A β-sheet face is an awkward surface to grip. On this target, a SnoaL-like polyketide cyclase from unclassified Cyanobacteriota, greasy side chains lie among small hydroxyl groups, with charged residues nearby. A binder has to cover the nonpolar parts without leaving polar groups cut off from both water and a partner.

The target sequence is: MTYRSTEQVFRDHLALAQAGDVETDLARNFAPDCVPLTRFGTFMGHAGVRDVAQLVAEQLGPATYDYKTVGWSGELAFLEWTAATDRATIPDGADSFLIQAGQIRAMTIHDSVYPPSTASPQE

The starting design, a 67-residue minibinder, is: MTDEERIYARIAARLERIAAIVLRHYDRMPPGAAQRVLSIIEEFSAVLEREIEKARRGDFPIEVLSS

Predicted structure:
Amino acid sequence: MTYRSTEQVFRDHLALAQAGDVETDLARNFAPDCVPLTRFGTFMGHAGVRDVAQLVAEQLGPATYDYKTVGWSGELAFLEWTAATDRATIPDGADSFLIQAGQIRAMTIHDSVYPPSTASPQE
Amino acid sequence: MTDEERIYARIAARLERIAAIVLRHYDRMPPGAAQRVLSIIEEFSAVLEREIEKARRGDFPIEVLSS
């Protein structure tokens, strides 16, 4: 078997998501028939992931994600994160990932969007 | 409860919450899409249960924390 490990896929995804490089992330890390499950609803395939990424970008604008909890075991990966920008604060970001055959087959995205803080965003 | 068990409990709770949202809108989905989503939720749940069982036996994942 020549597939990347769960750790390899997940670390690459986290780096590319932080960089905002959605197209490289999709090409390397997402199954063509992947299923993102979100509070916006259910999306399908790479087009679905692009739509989710655009919705998040519209809510936050440019953001640096603060990865709080990062872990993996077997076919499961999980992430807890925060972000704060001029446009919004997300204090409770939480994603989980089903990673099989070297690709993300499904992910869940949980977050709540709040108004920006009364101070300027950090960074 | 161990830190690993708490993490998995949070993941399980979030999956259940998302599954509930999906099931509320099931009638509005094309049948093929609905079936695929249910199949993925079932597989995700099965994987999660296997990882919880490993954690109970003391087989823990490698964690990488950033802040």

The binder meets the sheet with two helices and a short strand. Every structure here is computed, and every verdict rests on a prediction about the interface, with no affinity measured. Each trial makes one or more swaps in the parent, the best design so far, and is judged against it.

## Trial 1: K54R

K54R, in helix 2, leaves predicted binding about the same. The lysine only grazes target S73, and the arginine grazes both S73 and G74. The charge is retained and the contact remains marginal, which may be why little changes. The starting design stays the parent.

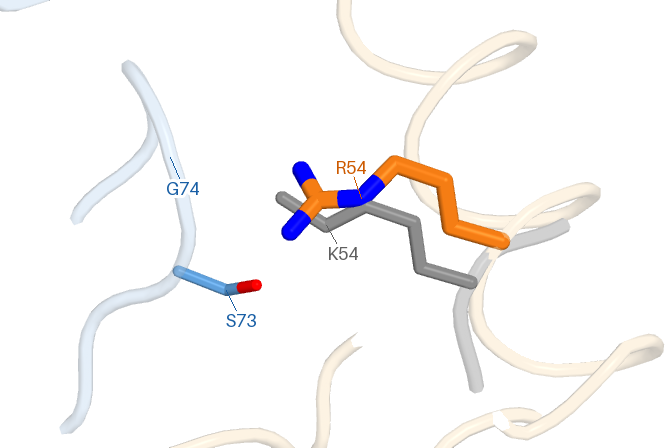
K54R beside target S73 and G74, with the old side chain in gray, the new one in orange and target residues in blue. Throughout, dashed lines are the polar contacts of just the one model drawn; some don't hold up in repeat predictions, and the text doesn't count them.

## Trial 2: E51Q

E51Q, also in helix 2, is expected to make little difference to affinity. Glutamate and glutamine both hydrogen-bond to target S73 and rest against L76, and the amide adds a bond to the S73 backbone. The negative charge seems dispensable here, but the swap is not kept.

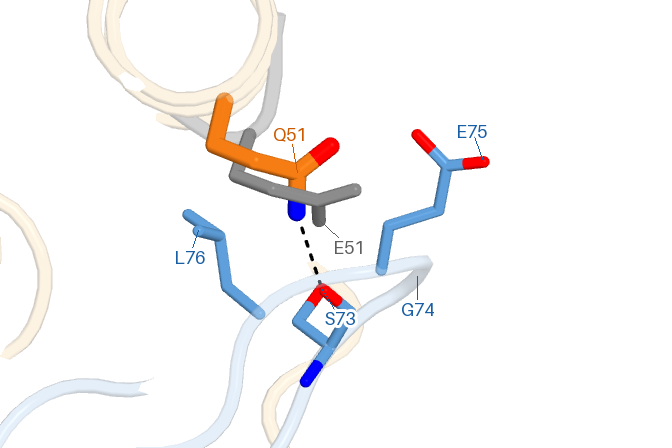
E51Q with target S73, G74, E75 and L76.

## Trial 3: F44T

With F44T in helix 2, the design is predicted to bind far worse. The phenylalanine spreads across target L76, S96, F97, L98 and A106 through T108. The threonine variant cannot be placed reliably, so its contacts are unknown, but so short a side chain probably cannot cover this patch. Binder F44 stays.

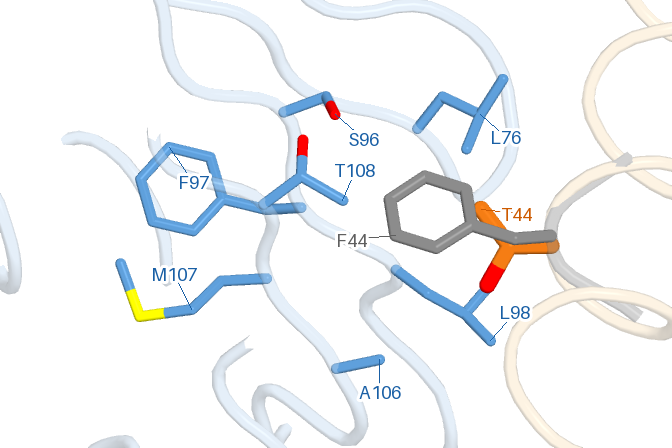
F44T at the target patch that includes L76, S96, L98 and T108.

## Trial 4: I18K

The helix 1 swap I18K is expected to enhance affinity. Isoleucine lies against target L37 and T108, whereas lysine keeps the L37 contact and hydrogen-bonds to the backbone of target T38. Lysine plausibly suits this junction of strand and loop because its hydrocarbon stem can cover a leucine while its amine reaches a carbonyl. Packing also shifts elsewhere, with binder I40 gaining target L98. This design becomes the parent.

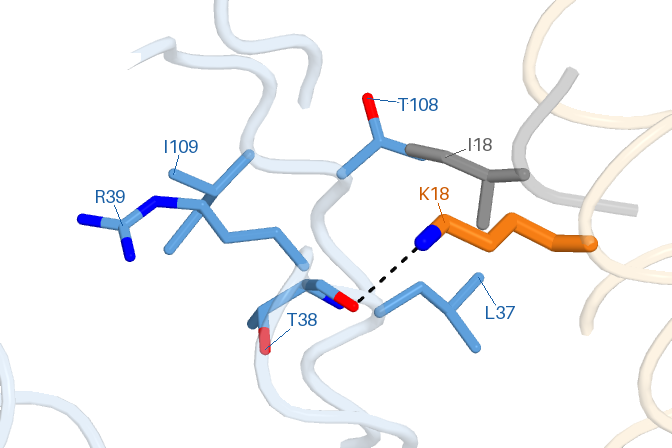
I18K with target L37, T38, R39, T108 and I109.

## Trial 5: L15T

Predicted binding is far weaker after L15T in helix 1. Leucine only brushes target L37 and T108, and threonine only brushes S96 and T108, so direct contacts explain little. Elsewhere, binder K18 loses its bond to target T38, and binder R14 and I40 come away from target H110 and L98, respectively. The leucine may help hold the helices in position, and it is retained.

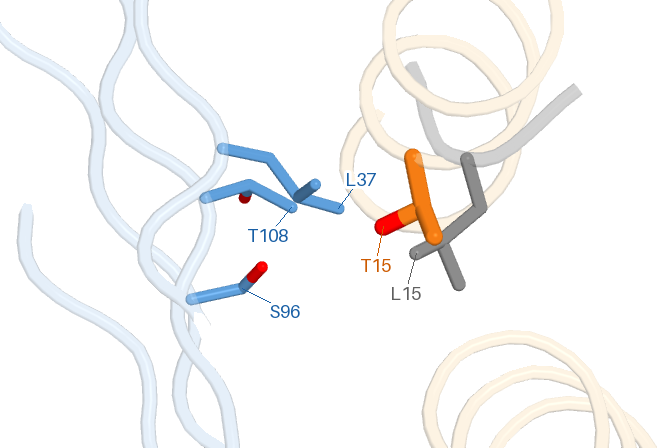
L15T near target L37, S96 and T108.

## Trial 6: V47A

V47A, in helix 2, gives a design about as likely to bind as the parent, by the model. Valine touches target E75 and L98, while alanine touches L76. Binder E43 also trades its hydrogen bond to target Q100 for a salt bridge to target R105. These exchanges may cancel out, and the parent is unchanged.

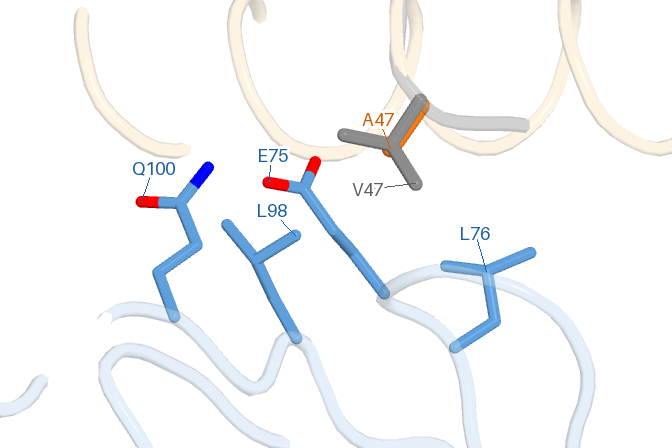
V47A among target E75, L76, L98 and Q100.

## Trial 7: I41W

I41W, in helix 2, is expected to reduce affinity. Tryptophan keeps the isoleucine's contact with target L37 and extends to T108. However, binder K18 loses its bond to target T38, and binder I40 leaves target L98. The bulky ring appears to gain surface at its neighbors' expense, and the swap is dropped.

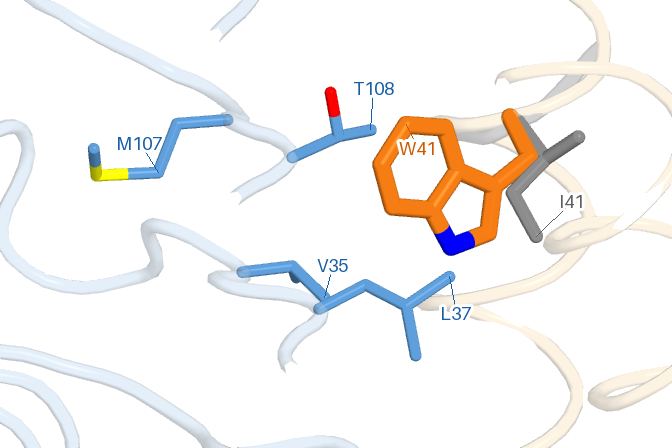
I41W with target V35, L37, M107 and T108.

## Trial 8: I40D

After I40D in helix 2, the design is far less likely to bind, by the model. Isoleucine nestles against target V35, L98 and R105, while the aspartate variant yields no trustworthy arrangement of the complex. Stripping water from a carboxylate beside valine and leucine probably costs more than the nearby arginine could repay. Binder I40 stays.

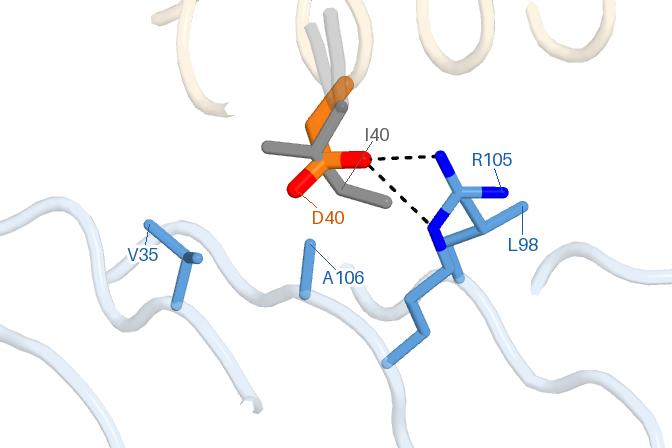
I40D with target V35, L98, R105 and A106.

## Trial 9: F44L

F44L is predicted to bind far worse. In this parent the ring meets target L76, S96, F97, L98 and A106, of which leucine retains only L98. The bond from binder K18 to target T38 also goes. Hydrophobicity alone seems insufficient, and the breadth of a flat ring may be what counts. The swap is discarded.

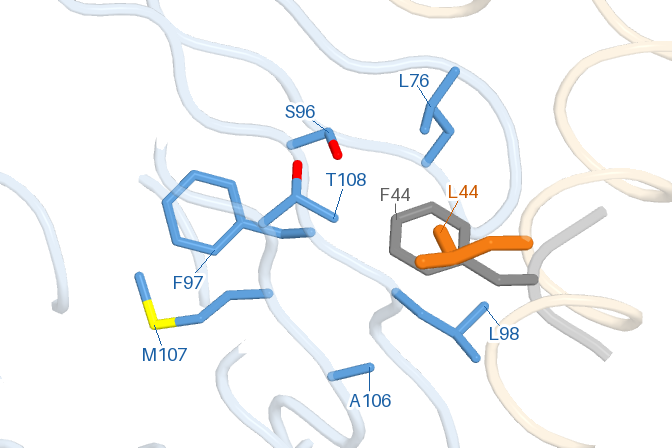
F44L against target residues including L76, S96, F97, L98 and A106.

## Trial 10: V37T

Predicted binding is stronger with V37T in helix 2. Valine contacts target V35 and T42, whereas threonine contacts only T42, and binder F44 loses its touch on target L76. The contacts do not explain the gain, although a hydroxyl on a side chain of the same size may sit more comfortably beside a polar loop residue. The new parent carries I18K and V37T.

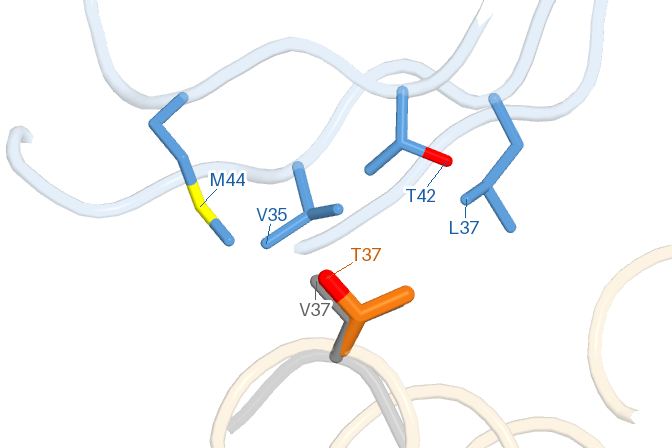
V37T with target V35, L37, T42 and M44.

## Trial 11: P61K

P61K, in the loop before the binder's strand, is expected to reduce affinity. Proline makes no lasting contact with the target, and lysine merely skims target W72. Binder R50 gains a salt bridge to target E75, yet that does not rescue the swap. Proline's rigidity may help position the strand, and it stays.

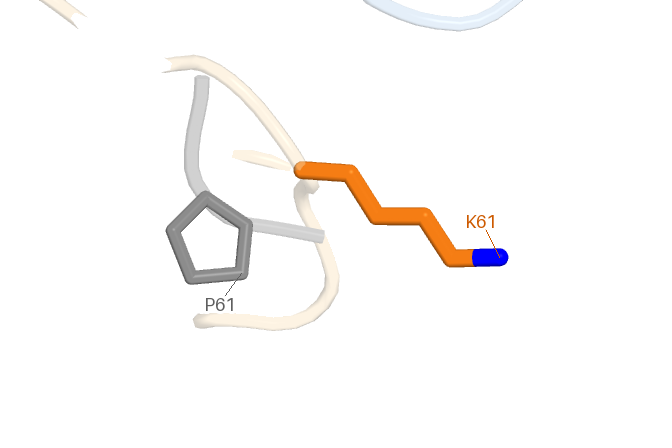
P61K, with the old binder laid onto the new pose and no target residue close enough to draw.

## Trial 12: R6Y

The R6Y variant, altered early in helix 1, is predicted to bind worse. Neither side chain engages the target consistently in this comparison, so the contacts offer no explanation. Lost long-range attraction or a less stable helix is possible. Binder R6 is retained.

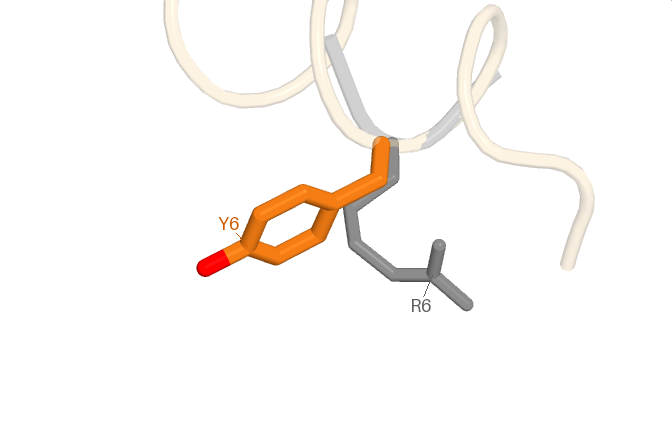
R6Y, with no target residue near enough to be shown.

## Trial 13: I41V, F60L and L65I

Together, I41V, F60L and L65I make predicted binding far weaker. In helix 2, the shorter V41 keeps only a faint contact with target L37. In the loop, L60 grazes target S73, where F60 had no regular partner. In the strand, L65 has a backbone hydrogen bond to target V70, but I65 only brushes K68 and V70. Looser packing and frayed strand pairing are both plausible causes, and no single swap can be blamed. None is kept.

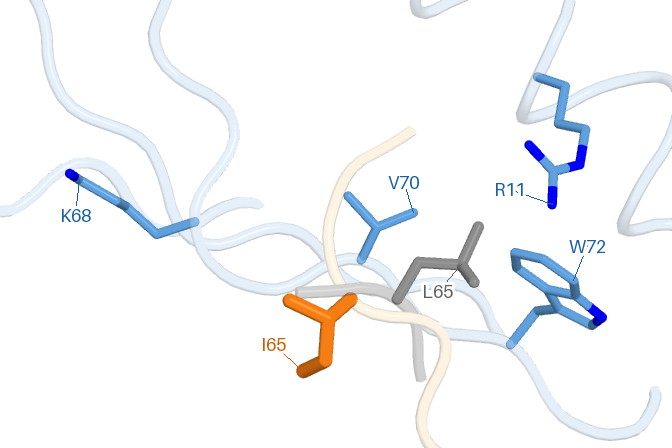
L65I with target R11, K68, V70 and W72.

## Trial 14: F44Y

F44Y makes the design less likely to bind, by the model. Tyrosine preserves the phenylalanine's packing and adds target M107 and T108. It also hydrogen-bonds to target S96 and to the backbone of S96 and F97. The richer contacts do not account for the loss, though burying the hydroxyl or fitting a longer side chain may cost more than the bonds return. The parent stands.

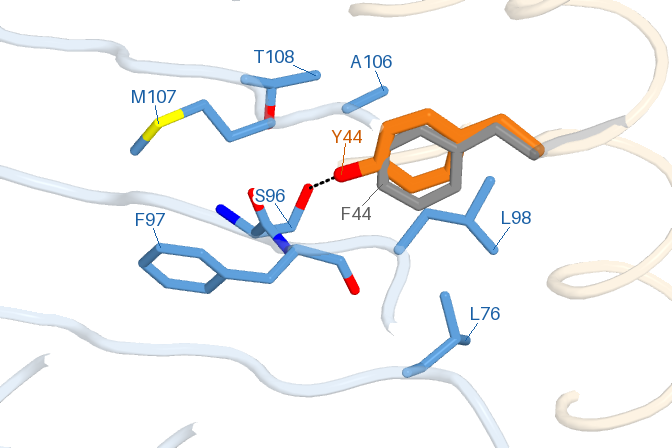
F44Y with target residues including S96, F97, M107 and T108.

## Trial 15: T37M

T37M is expected to reduce affinity. Threonine touches just target T42, while methionine also reaches V35 and M44. Like valine before it, methionine offers more nonpolar contact and fares worse than threonine, which suggests a preference for a small polar residue. Binder T37 stays.

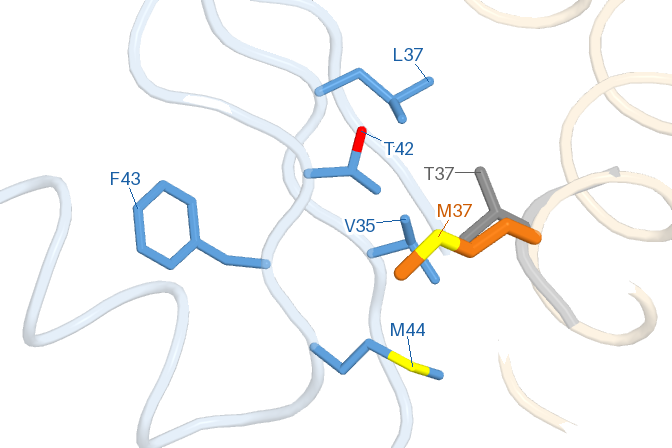
T37M with target V35, L37, T42, F43 and M44.

## Trial 16: R14D

The charge reversal R14D, in helix 1, is predicted to bind better. Arginine leans on target H110, whereas aspartate hydrogen-bonds to target T108. Binder R17 now bonds to target H110, and binder R10 and I11 settle against target F78, although the bond from binder K18 to target T38 is lost. A short acceptor may suit the sheet's hydroxyl group and let the helix seat more snugly. R14D joins I18K and V37T in the parent.

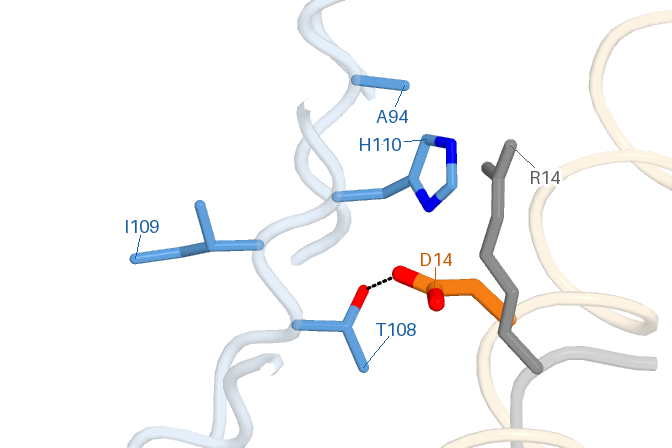
R14D with target A94, T108, I109 and H110.

## Trial 17: I11Y

I11Y, in helix 1, is expected to reduce affinity sharply. Isoleucine fits against target F78 and S96. Tyrosine also reaches target A94 and D95 and bonds to the L79 backbone, but binder D14 loses its bond to target T108, and binder R6 loses a salt bridge to target E80. The large ring probably pushes the helix out of its favored position. Binder I11 stays.

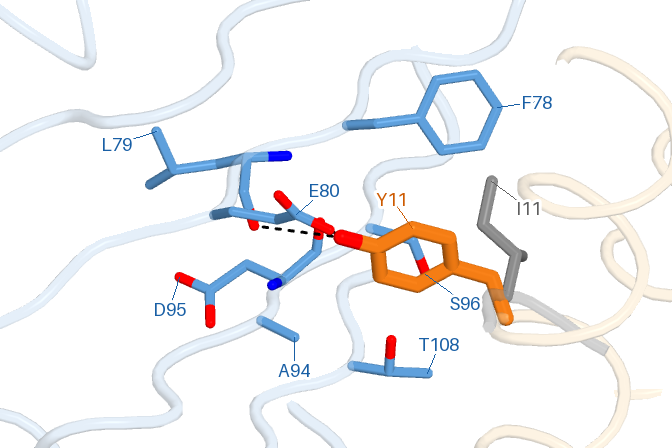
I11Y with target residues including F78, L79, A94, D95 and S96.

## Trial 18: S66Q

Predicted binding is essentially unchanged by S66Q in the binder's tail. Serine lightly touches target K68 and T69, and glutamine rests more fully on T69. Extra contact so near the chain's end may be worth little, and the swap is not carried forward.

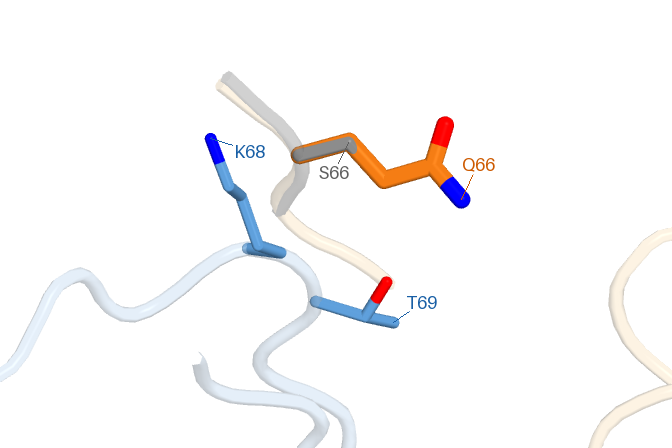
S66Q beside target K68 and T69.

## Trial 19: E43T, F44H and E63I

With E43T, F44H and E63I combined, the design is predicted to bind better. In helix 2, T43 gives up the glutamate's hydrogen bond to target Q100 and salt bridge to R105, and lies against L98 instead. Binder H44 keeps a flat ring on target S96, F97 and L98 and adds a hydrogen bond to S96, while losing L76 and A106.

In the strand, binder E63 bonds to target W72 but sits near the like charge of target E7. Its replacement, I63, packs against target F78. Relief of repulsion, new nonpolar contact and a compact polar ring could each contribute, but the trial does not separate them. All three swaps are kept.

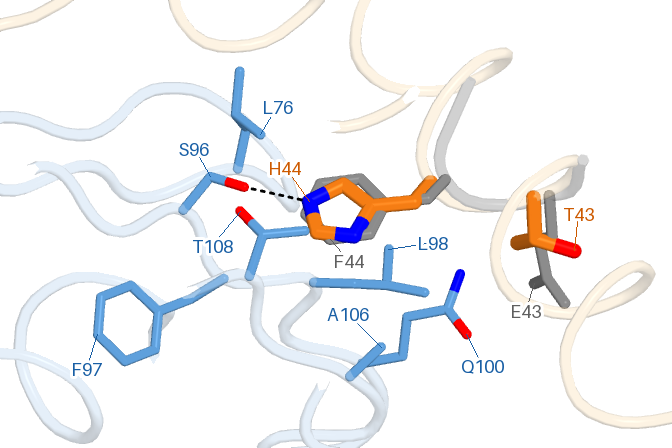
F44H and E43T with target residues including S96, F97, L98 and Q100.

## The final design

The design from trial 19 is the best overall and is predicted to bind far better than the start. It carries R14D, I18K, V37T, E43T, F44H and E63I.

Its sequence is: MTDEERIYARIAADLERKAAIVLRHYDRMPPGAAQRTLSIIETHSAVLEREIEKARRGDFPIIVLSS

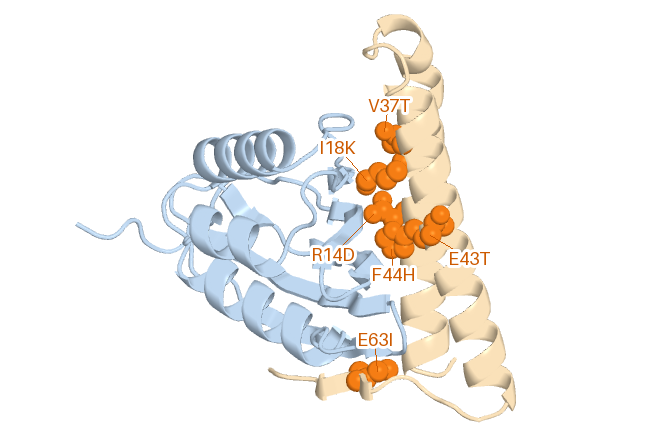
The whole final complex, with the target in pale blue, the binder in pale orange and side chains that differ from the start as orange spheres.

## What this target wants

On helix 2, the predictions favor a flat ring at binder position 44, over target S96, F97 and L98. Phenylalanine outperforms threonine, leucine and tyrosine, while histidine is supported only alongside its companion swaps. Around the ring, the predictions favor isoleucine at binder positions 40 and 41, covering target V35, L98 and L37, and a small polar threonine at 37, beside target T42.

On helix 1, they favor a compact hydrophobe at 11 against target F78, leucine at 15, a short acceptor at 14 for target T108, and lysine at 18 to cover target L37 and reach the backbone. In the final model, binder R6, R10 and R50 form salt bridges with target E80 or E75, and the binder's strand and tail pair with the target backbone from K68 to W72. Proline is preferred to lysine just before that strand.

The swaps tried at binder positions 47, 51, 54 and 66 matter little. The predictions argue against a carboxylate at 40, bulky aromatics at 11 or 41, threonine at 15 and loss of the ring at 44. They also caution against enlarging a side chain just to add contacts, since that can cost the hydrogen bonds and packing of its neighbors.